Client: Which surface of the target does this minibinder cover? The target is a PaaI family thioesterase from Sphingomonadales.

Target sequence: MPALLVTDGPFTGWKSWHARPEGRFVDGLGNIYYRDDPAGRGIETAIETGRQHSNGLGSLHGGFIMAYVDVVAFAAIRHMLDTQAAVTLNASTDFLGAGAVGKVLEGRGHIVRETGKLVWVAGTLTQDGGAHLVAQWHALLRKVPRTPR

Starting binder: SERVKRELEEDIEDLEDLYGDNMSEEEREDLERLREFAKDPKEGEINVLMMEKNGRRRAYVVVNVGGKAEVYLKENATEESVRKLVREIRRKQ

This is the structural model for those sequences.
Amino acid sequence: MPALLVTDGPFTGWKSWHARPEGRFVDGLGNIYYRDDPAGRGIETAIETGRQHSNGLGSLHGGFIMAYVDVVAFAAIRHMLDTQAAVTLNASTDFLGAGAVGKVLEGRGHIVRETGKLVWVAGTLTQDGGAHLVAQWHALLRKVPRTPR
Amino acid sequence: SERVKRELEEDIEDLEDLYGDNMSEEEREDLERLREFAKDPKEGEINVLMMEKNGRRRAYVVVNVGGKAEVYLKENATEESVRKLVREIRRKQ
């Protein structure tokens, strides 16, 4: 899927993907935006959050946070996904602060190590331009051949 | 050029899935023009697809540049804002 270049709104200059209506889990999370880290080694992501992302206490749901970690991890390896697919082998999330519903949830991710079949990624989730640390995470992904449907 | 065709066909499928059977006739015509473009994409050719869902009007401006399909997104599209975007894209060509 080629990226959409956003030309208006608060994410002007960022890229986005289409939500696919076939019911993939990530398609229900919302509109996700991304851009390359200015230093050229990683990815920045953003998702607008709302009531659908809240837990029963008015903070961001831990399950949503973990799902978004997986999204950021795949965004970090996006260039490999042009020619192959990947699956998550492991993901670990340290919940370090409550996320505020209604604020953008910012993701940052980078590749730690890559081999022929494996990719280690790590990063953070923040709010308020990095001032509020919500989570620290790492994941292990396995590169696999694309299978046509 | 085969890579660009494949990318555009995937994009068209995704948009068709996203907007479904609730497209207006004008929206279906835009999508069909994009399908015809995908069959023989020429360098620098621009196609515009305007879609509406849940009261939000978006525009997808598709350009074939350097063997890639580039798609520009207007999250809140008007005919005027889309024409401005197209002019800006043409200036860069």
């Amino acid at each position: 899927m080629p990226a959409l270049l956003v030309t208006d709104g608060p994410f002007t200059g960022w890229k986005s993907w289409h939500a696919r209506p076939e019911g993939r889990f990530v398609d229900g999370l919302g509109n996700i935006y991304y851009r390359d880290d200015p230093a050229g080694r990683g990815i920045e992501t953003a998702i607008e959050t709302g009531r659908q992302h809240s837990n029963g206490l008015g903070s961001l749901h831990g399950g949503f946070i973990m799902a978004y970690v997986d999204v950021v991890a795949f965004a970090a390896i996006r260039h490999m996904l042009d020619t192959q697919a990947a699956v998550t082998l492991n993901a670990s999330t340290d919940f370090l602060g409550a996320g505020a519903v209604g604020k953008v949830l910012e993701g940052r991710g980078h590749i730690v190590r890559e081999t022929g079949k494996l990719v280690w990624v790590a990063g953070t989730l923040t709010q308020d331009g990095g001032a509020h640390l919500v989570a620290q995470w790492h994941a292990l992904l396995r590169k696999v051949p694309r299978t046509p449907r | 050029s085969e890579r660009v065709k494949r990318e555009l066909e995937e994009d068209i499928e995704d948009l068709e899935d996203l907007y479904g059977d609730n497209m207006s006739e004008e929206e279906r015509e835009d999508l069909e023009r994009l399908r015809e473009f995908a069959k023989d994409p020429k360098e620098g050719e621009i196609n515009v697809l305007m879609m509406e869902k849940n009261g939000r009007r978006r525009a997808y401006v598709v350009v074939n540049v350097g063997g890639k399909a580039e798609v520009y997104l207007k999250e809140n599209a008007t005919e005027e804002s889309v024409r401005k975007l197209v002019r800006e894209i043409r200036r860069k060509q």

Consultant: Mainly the N-terminal stretch and a nearby loop. Binder strand 3 pairs through its backbone with target L5 and T7, the loop after it meets target D8, and helix 1 lies against target M1, P2 and H18. Every structure and binding outcome here is computed, not measured.

Client: Each round is compared with the incumbent, the best design so far. How do V71Y and E75K fare against the start?

Consultant: They give a large predicted loss. On strand 3, V71 rests against target L4 and pairs with L5, while E75, in the loop, hydrogen-bonds to target D8 and Y33. The variant cannot be placed reliably, and either the added bulk or the charge reversal could be responsible.

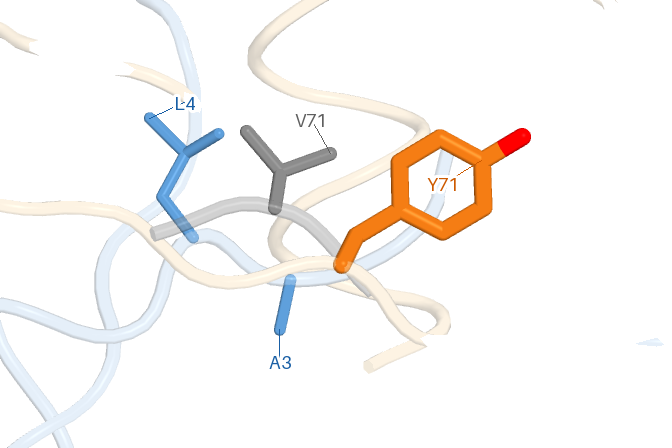
V71Y laid onto the earlier pose near target A3 and L4, with the old side chain gray, the new one orange and target residues blue. In every panel, a dashed line is a polar contact in that particular model; the discussion ignores those that don't recur across predictions.

Client: What about L73I with E75P?

Consultant: The calculation strongly disfavors them. L73, on strand 3, contacts target L4 and V6 and makes backbone hydrogen bonds with L5 and T7. With both substitutions, no dependable binding mode emerges, and their effects cannot be separated.

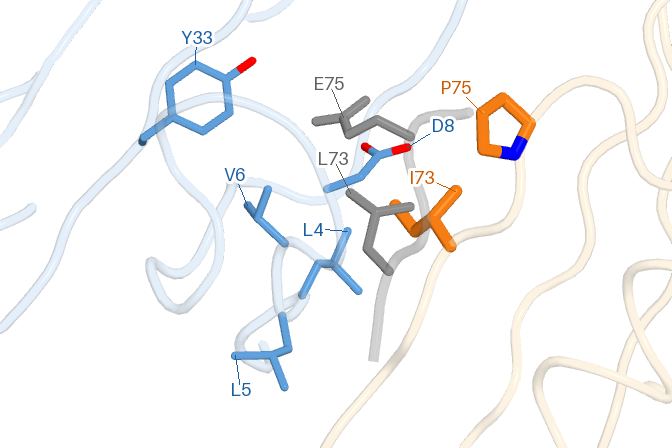
L73I and E75P with target L4, L5, V6, D8 and Y33.

Client: And E10L, on helix 1?

Consultant: It is computed to be neutral, so the start stays. E10 has no steady target contact, and leucine only grazes target R149. Binder L15 also leaves target H18.

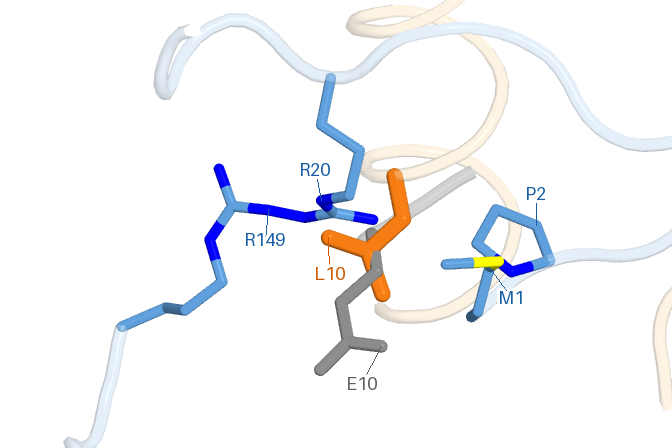
E10L with target M1, P2, R20 and R149.

Client: What does E75P do alone?

Consultant: It is computed to be very unfavorable, with no trustworthy pose. Proline lacks a backbone NH, restricts the loop and removes the carboxylate, so it may undo the bonds to both target D8 and Y33. That could account for the earlier pair, leaving L73I unjudged.

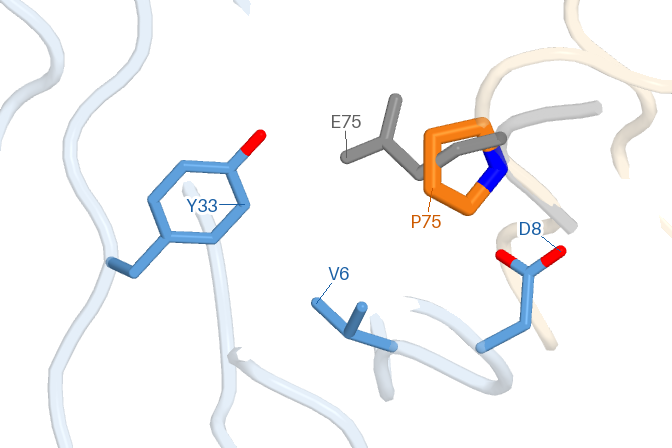
E75P with target V6, D8 and Y33.

Client: How does L73Y fare?

Consultant: It is a large predicted loss, and the binder's placement becomes uncertain. Tyrosine's length and polar hydroxyl may suit the space beside target L4 and V6 less well than leucine does.

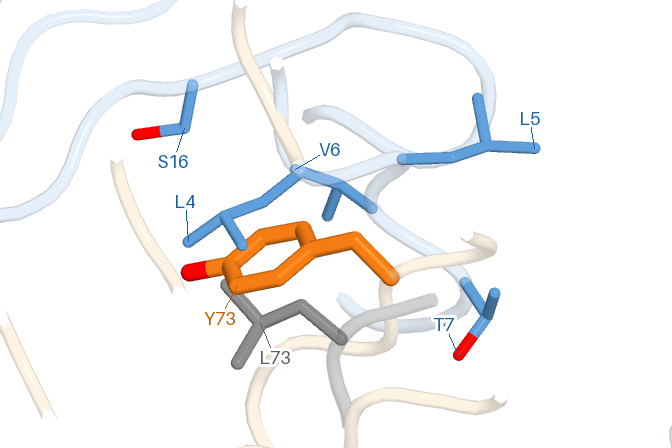
L73Y laid onto the earlier pose near target L4, L5, V6 and T7.

Client: And V71A?

Consultant: It is strongly disfavored by the calculation, which finds no convincing complex. Alanine lacks valine's branches, so it probably covers too little of target L4.

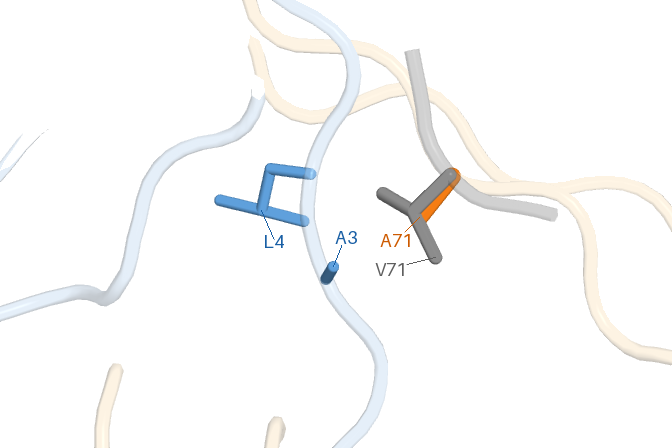
V71A with target A3 and L4.

Client: What about D17I, on helix 1?

Consultant: That is computed to be unfavorable. Aspartate brushes target R20, whereas isoleucine lies against P21, and binder L15 loses target H18. A negative charge near the arginine may be worth more than the new nonpolar contact.

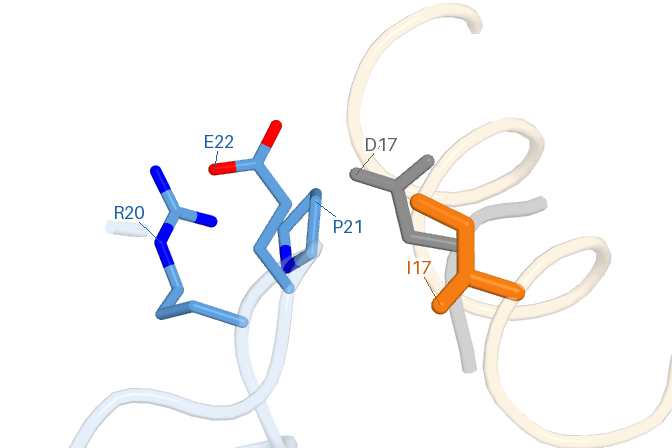
D17I with target R20, P21 and E22.

Client: How do D14E and L85F do together?

Consultant: The predicted loss is large. D14 on helix 1 touches target M1, and L85 on helix 3 touches target T7. Both side chains grow, but without a reliable pose the contacts cannot say which matters.

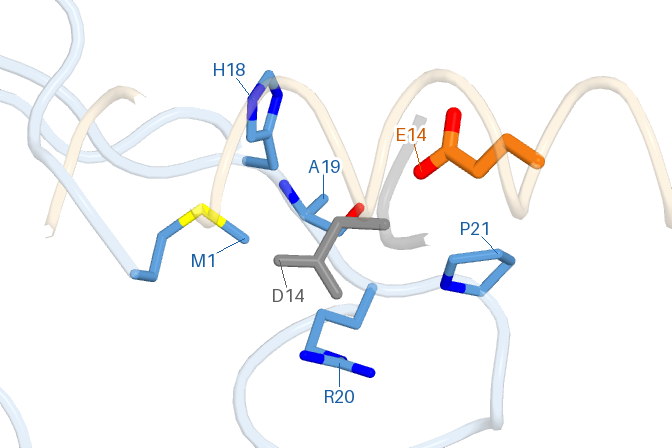
D14E laid onto the earlier pose near target M1, H18 and R20.

Client: And L73R?

Consultant: The calculation heavily disfavors it and settles on no clear pose. Placing a long, charged side chain where leucine meets the nonpolar target L4 and V6 is probably costly.

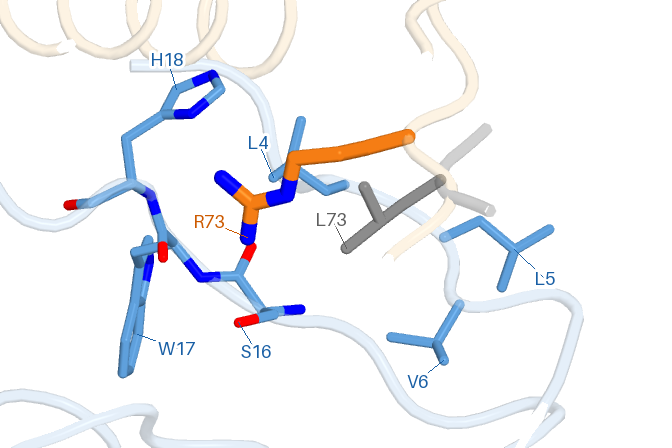
L73R laid onto the earlier pose near target L4, V6 and H18.

Client: What about D11L, on helix 1?

Consultant: It brings a large predicted gain and becomes the incumbent. Both side chains contact target P2, but leucine plausibly suits that nonpolar ring better than a carboxylate, which is costly to shield from water. Elsewhere, binder E10 now touches target M1 and hydrogen-bonds to its backbone, and binder R58 meets target H18 as binder L15 leaves it.

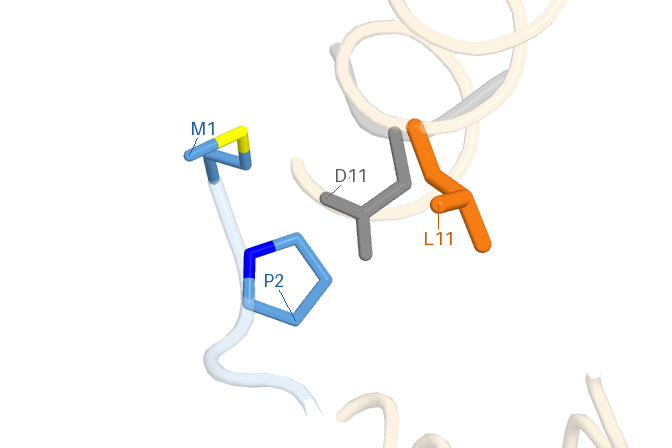
D11L with target M1 and P2.

Client: With L11 in place, what does Y72T do?

Consultant: It is computed to be very unfavorable. On strand 3, tyrosine spans target L5 and T7. Threonine reaches only T7, which binder L85 no longer touches. The broad ring apparently provides cover across the paired strands that a short side chain cannot.

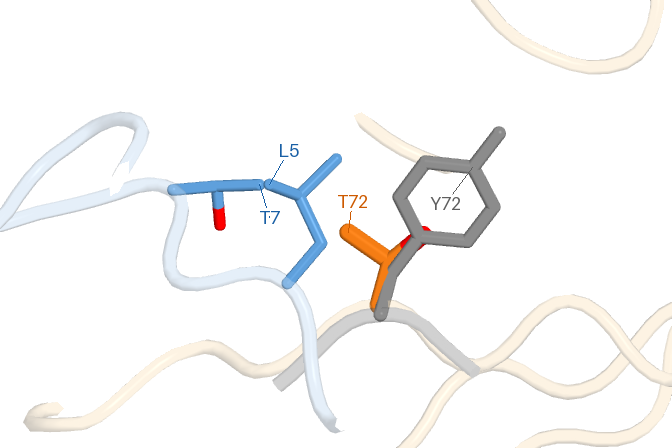
Y72T with target L5 and T7.

Client: And V65K with N76K?

Consultant: The prediction is essentially unchanged, and neither is kept. Position 65, on strand 2, has no steady target contact either way. Loop position 76 bonds to target D8 through its backbone, which lysine also supplies.

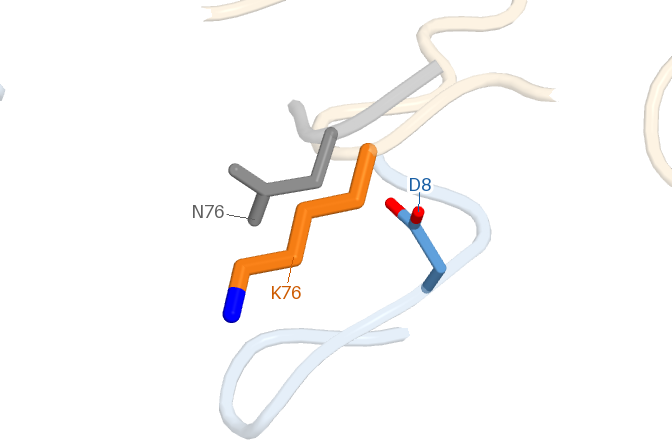
N76K with target D8.

Client: What about L73N with E75K?

Consultant: They produce a large predicted loss, with no credible placement. Asparagine puts a polar amide at a nonpolar contact, and lysine replaces the glutamate that bonds to target Y33. Either could be the cause.

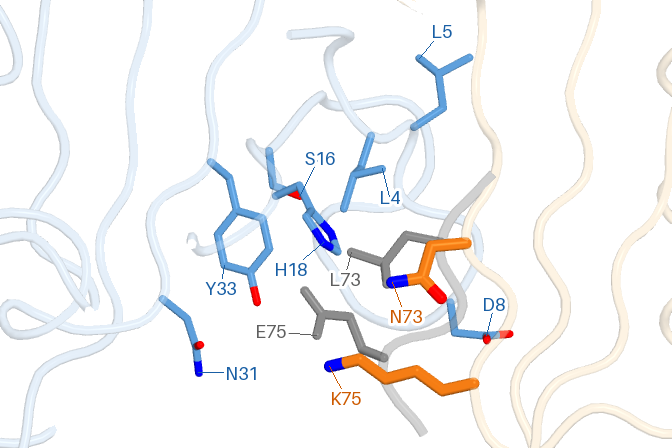
L73N and E75K with target L4, L5, D8, H18 and Y33.

Client: How does D14Y fare?

Consultant: It is favored by the calculation and joins D11L in the incumbent. Aspartate contacts only target M1, while tyrosine reaches M1, H18 and R20, so its ring seems to bridge the N-terminus and the loop. Binder L18 also shifts from target H18 to P21, and binder K74 gains a hydrogen bond to the backbone of target T7.

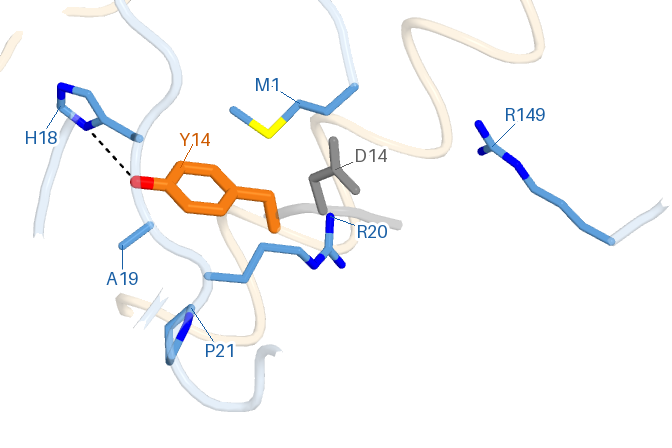
D14Y with target M1, H18, R20 and P21.

Client: And V71F?

Consultant: It is computed to make little difference, so valine stays. Both touch target P2 and L4 and pair with L5. Binder L11 replaces E10 against the side of target M1, and binder A69 loses target P2. A ring evidently fits in this incumbent, so bulk alone is a doubtful explanation for the round with V71Y.

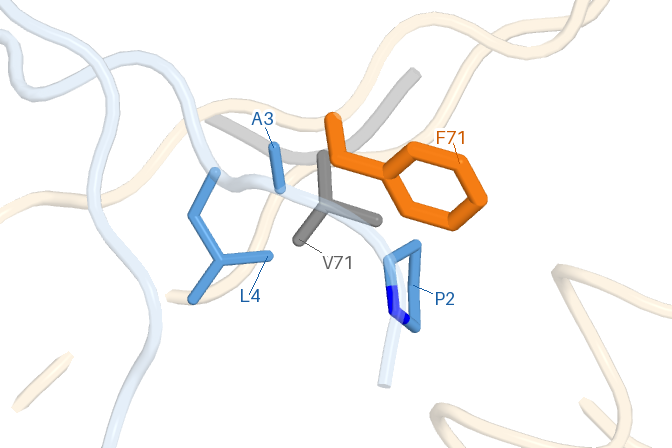
V71F with target P2, A3 and L4.

Client: What about E10I with D17L?

Consultant: The pair is disfavored by the calculation. Isoleucine still touches target M1 but loses the hydrogen bond. D17 in this incumbent forms a salt bridge with target R20 and rests on P21, while leucine only skims them. Binder L18 loses P21 and K74 its bond to target T7, though E75 settles against target Y33. The lost polar bonds may explain it, but neither substitution is isolated.

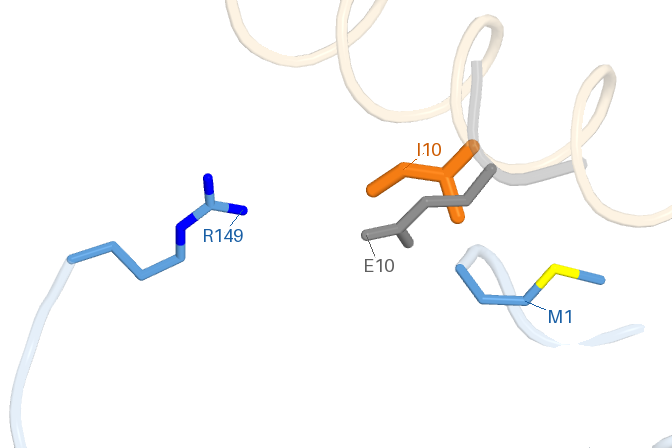
E10I with target M1 and R149.

Client: And V71I with L73F?

Consultant: Together they are computed to be favorable, and both are kept. I71 retains valine's contacts with target P2 and L4. F73 retains target L4, H18 and the backbone pairing but gives up V6. Binder E10 loses its packing with target M1, and binder L11 and A69 theirs with P2. The contacts do not explain the gain, and neither substitution can take the credit alone.

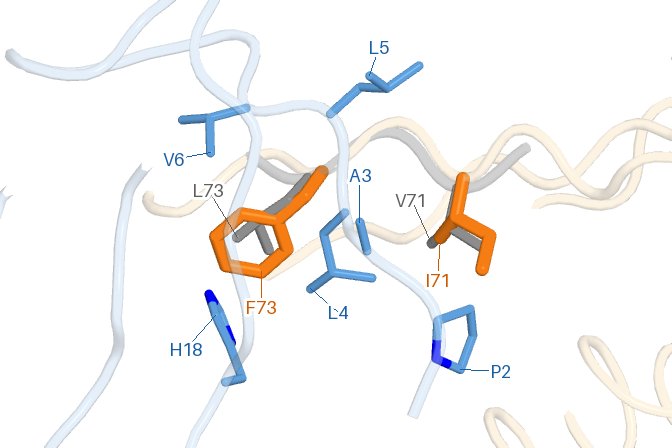
V71I and L73F with target P2, L4, L5, V6 and H18.

Client: Which design comes out best overall?

Consultant: The one carrying D11L, D14Y, V71I and L73F, a large predicted gain over the start, with a confidently modelled interface.

Its sequence: SERVKRELEELIEYLEDLYGDNMSEEEREDLERLREFAKDPKEGEINVLMMEKNGRRRAYVVVNVGGKAEIYFKENATEESVRKLVREIRRKQ

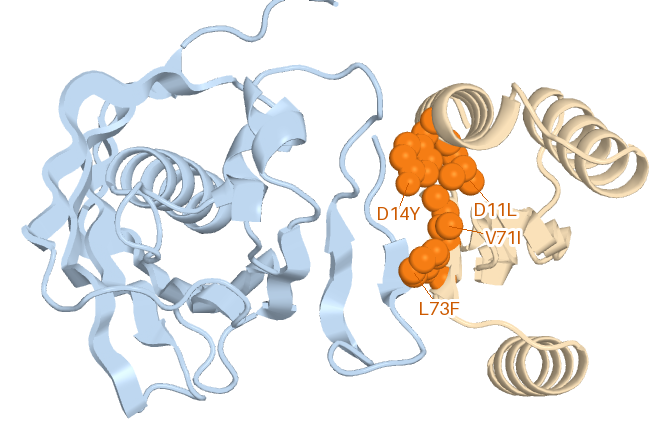
The whole final complex, with the target pale blue, the binder pale orange and side chains that differ from the start as orange spheres.

Client: What does this target want from a binder?

Consultant: The predictions favor a strand that pairs with target L5 and T7 and covers the nonpolar surface around L4. That means isoleucine at binder position 71 together with phenylalanine at 73, and tyrosine at 72, followed by a loop whose backbone at 75 and 76 bonds to target D8.

On helix 1, they favor leucine over aspartate at 11 and a tyrosine at 14 that reaches target M1, H18 and R20. They also lean toward keeping the acids at 10 and 17, which bond to target M1 and R20 respectively.

They disfavor alanine at 71, threonine at 72, tyrosine or arginine at 73, proline at 75 and isoleucine at 17. Lysine at 75 is suspect too, though it appears only alongside other substitutions.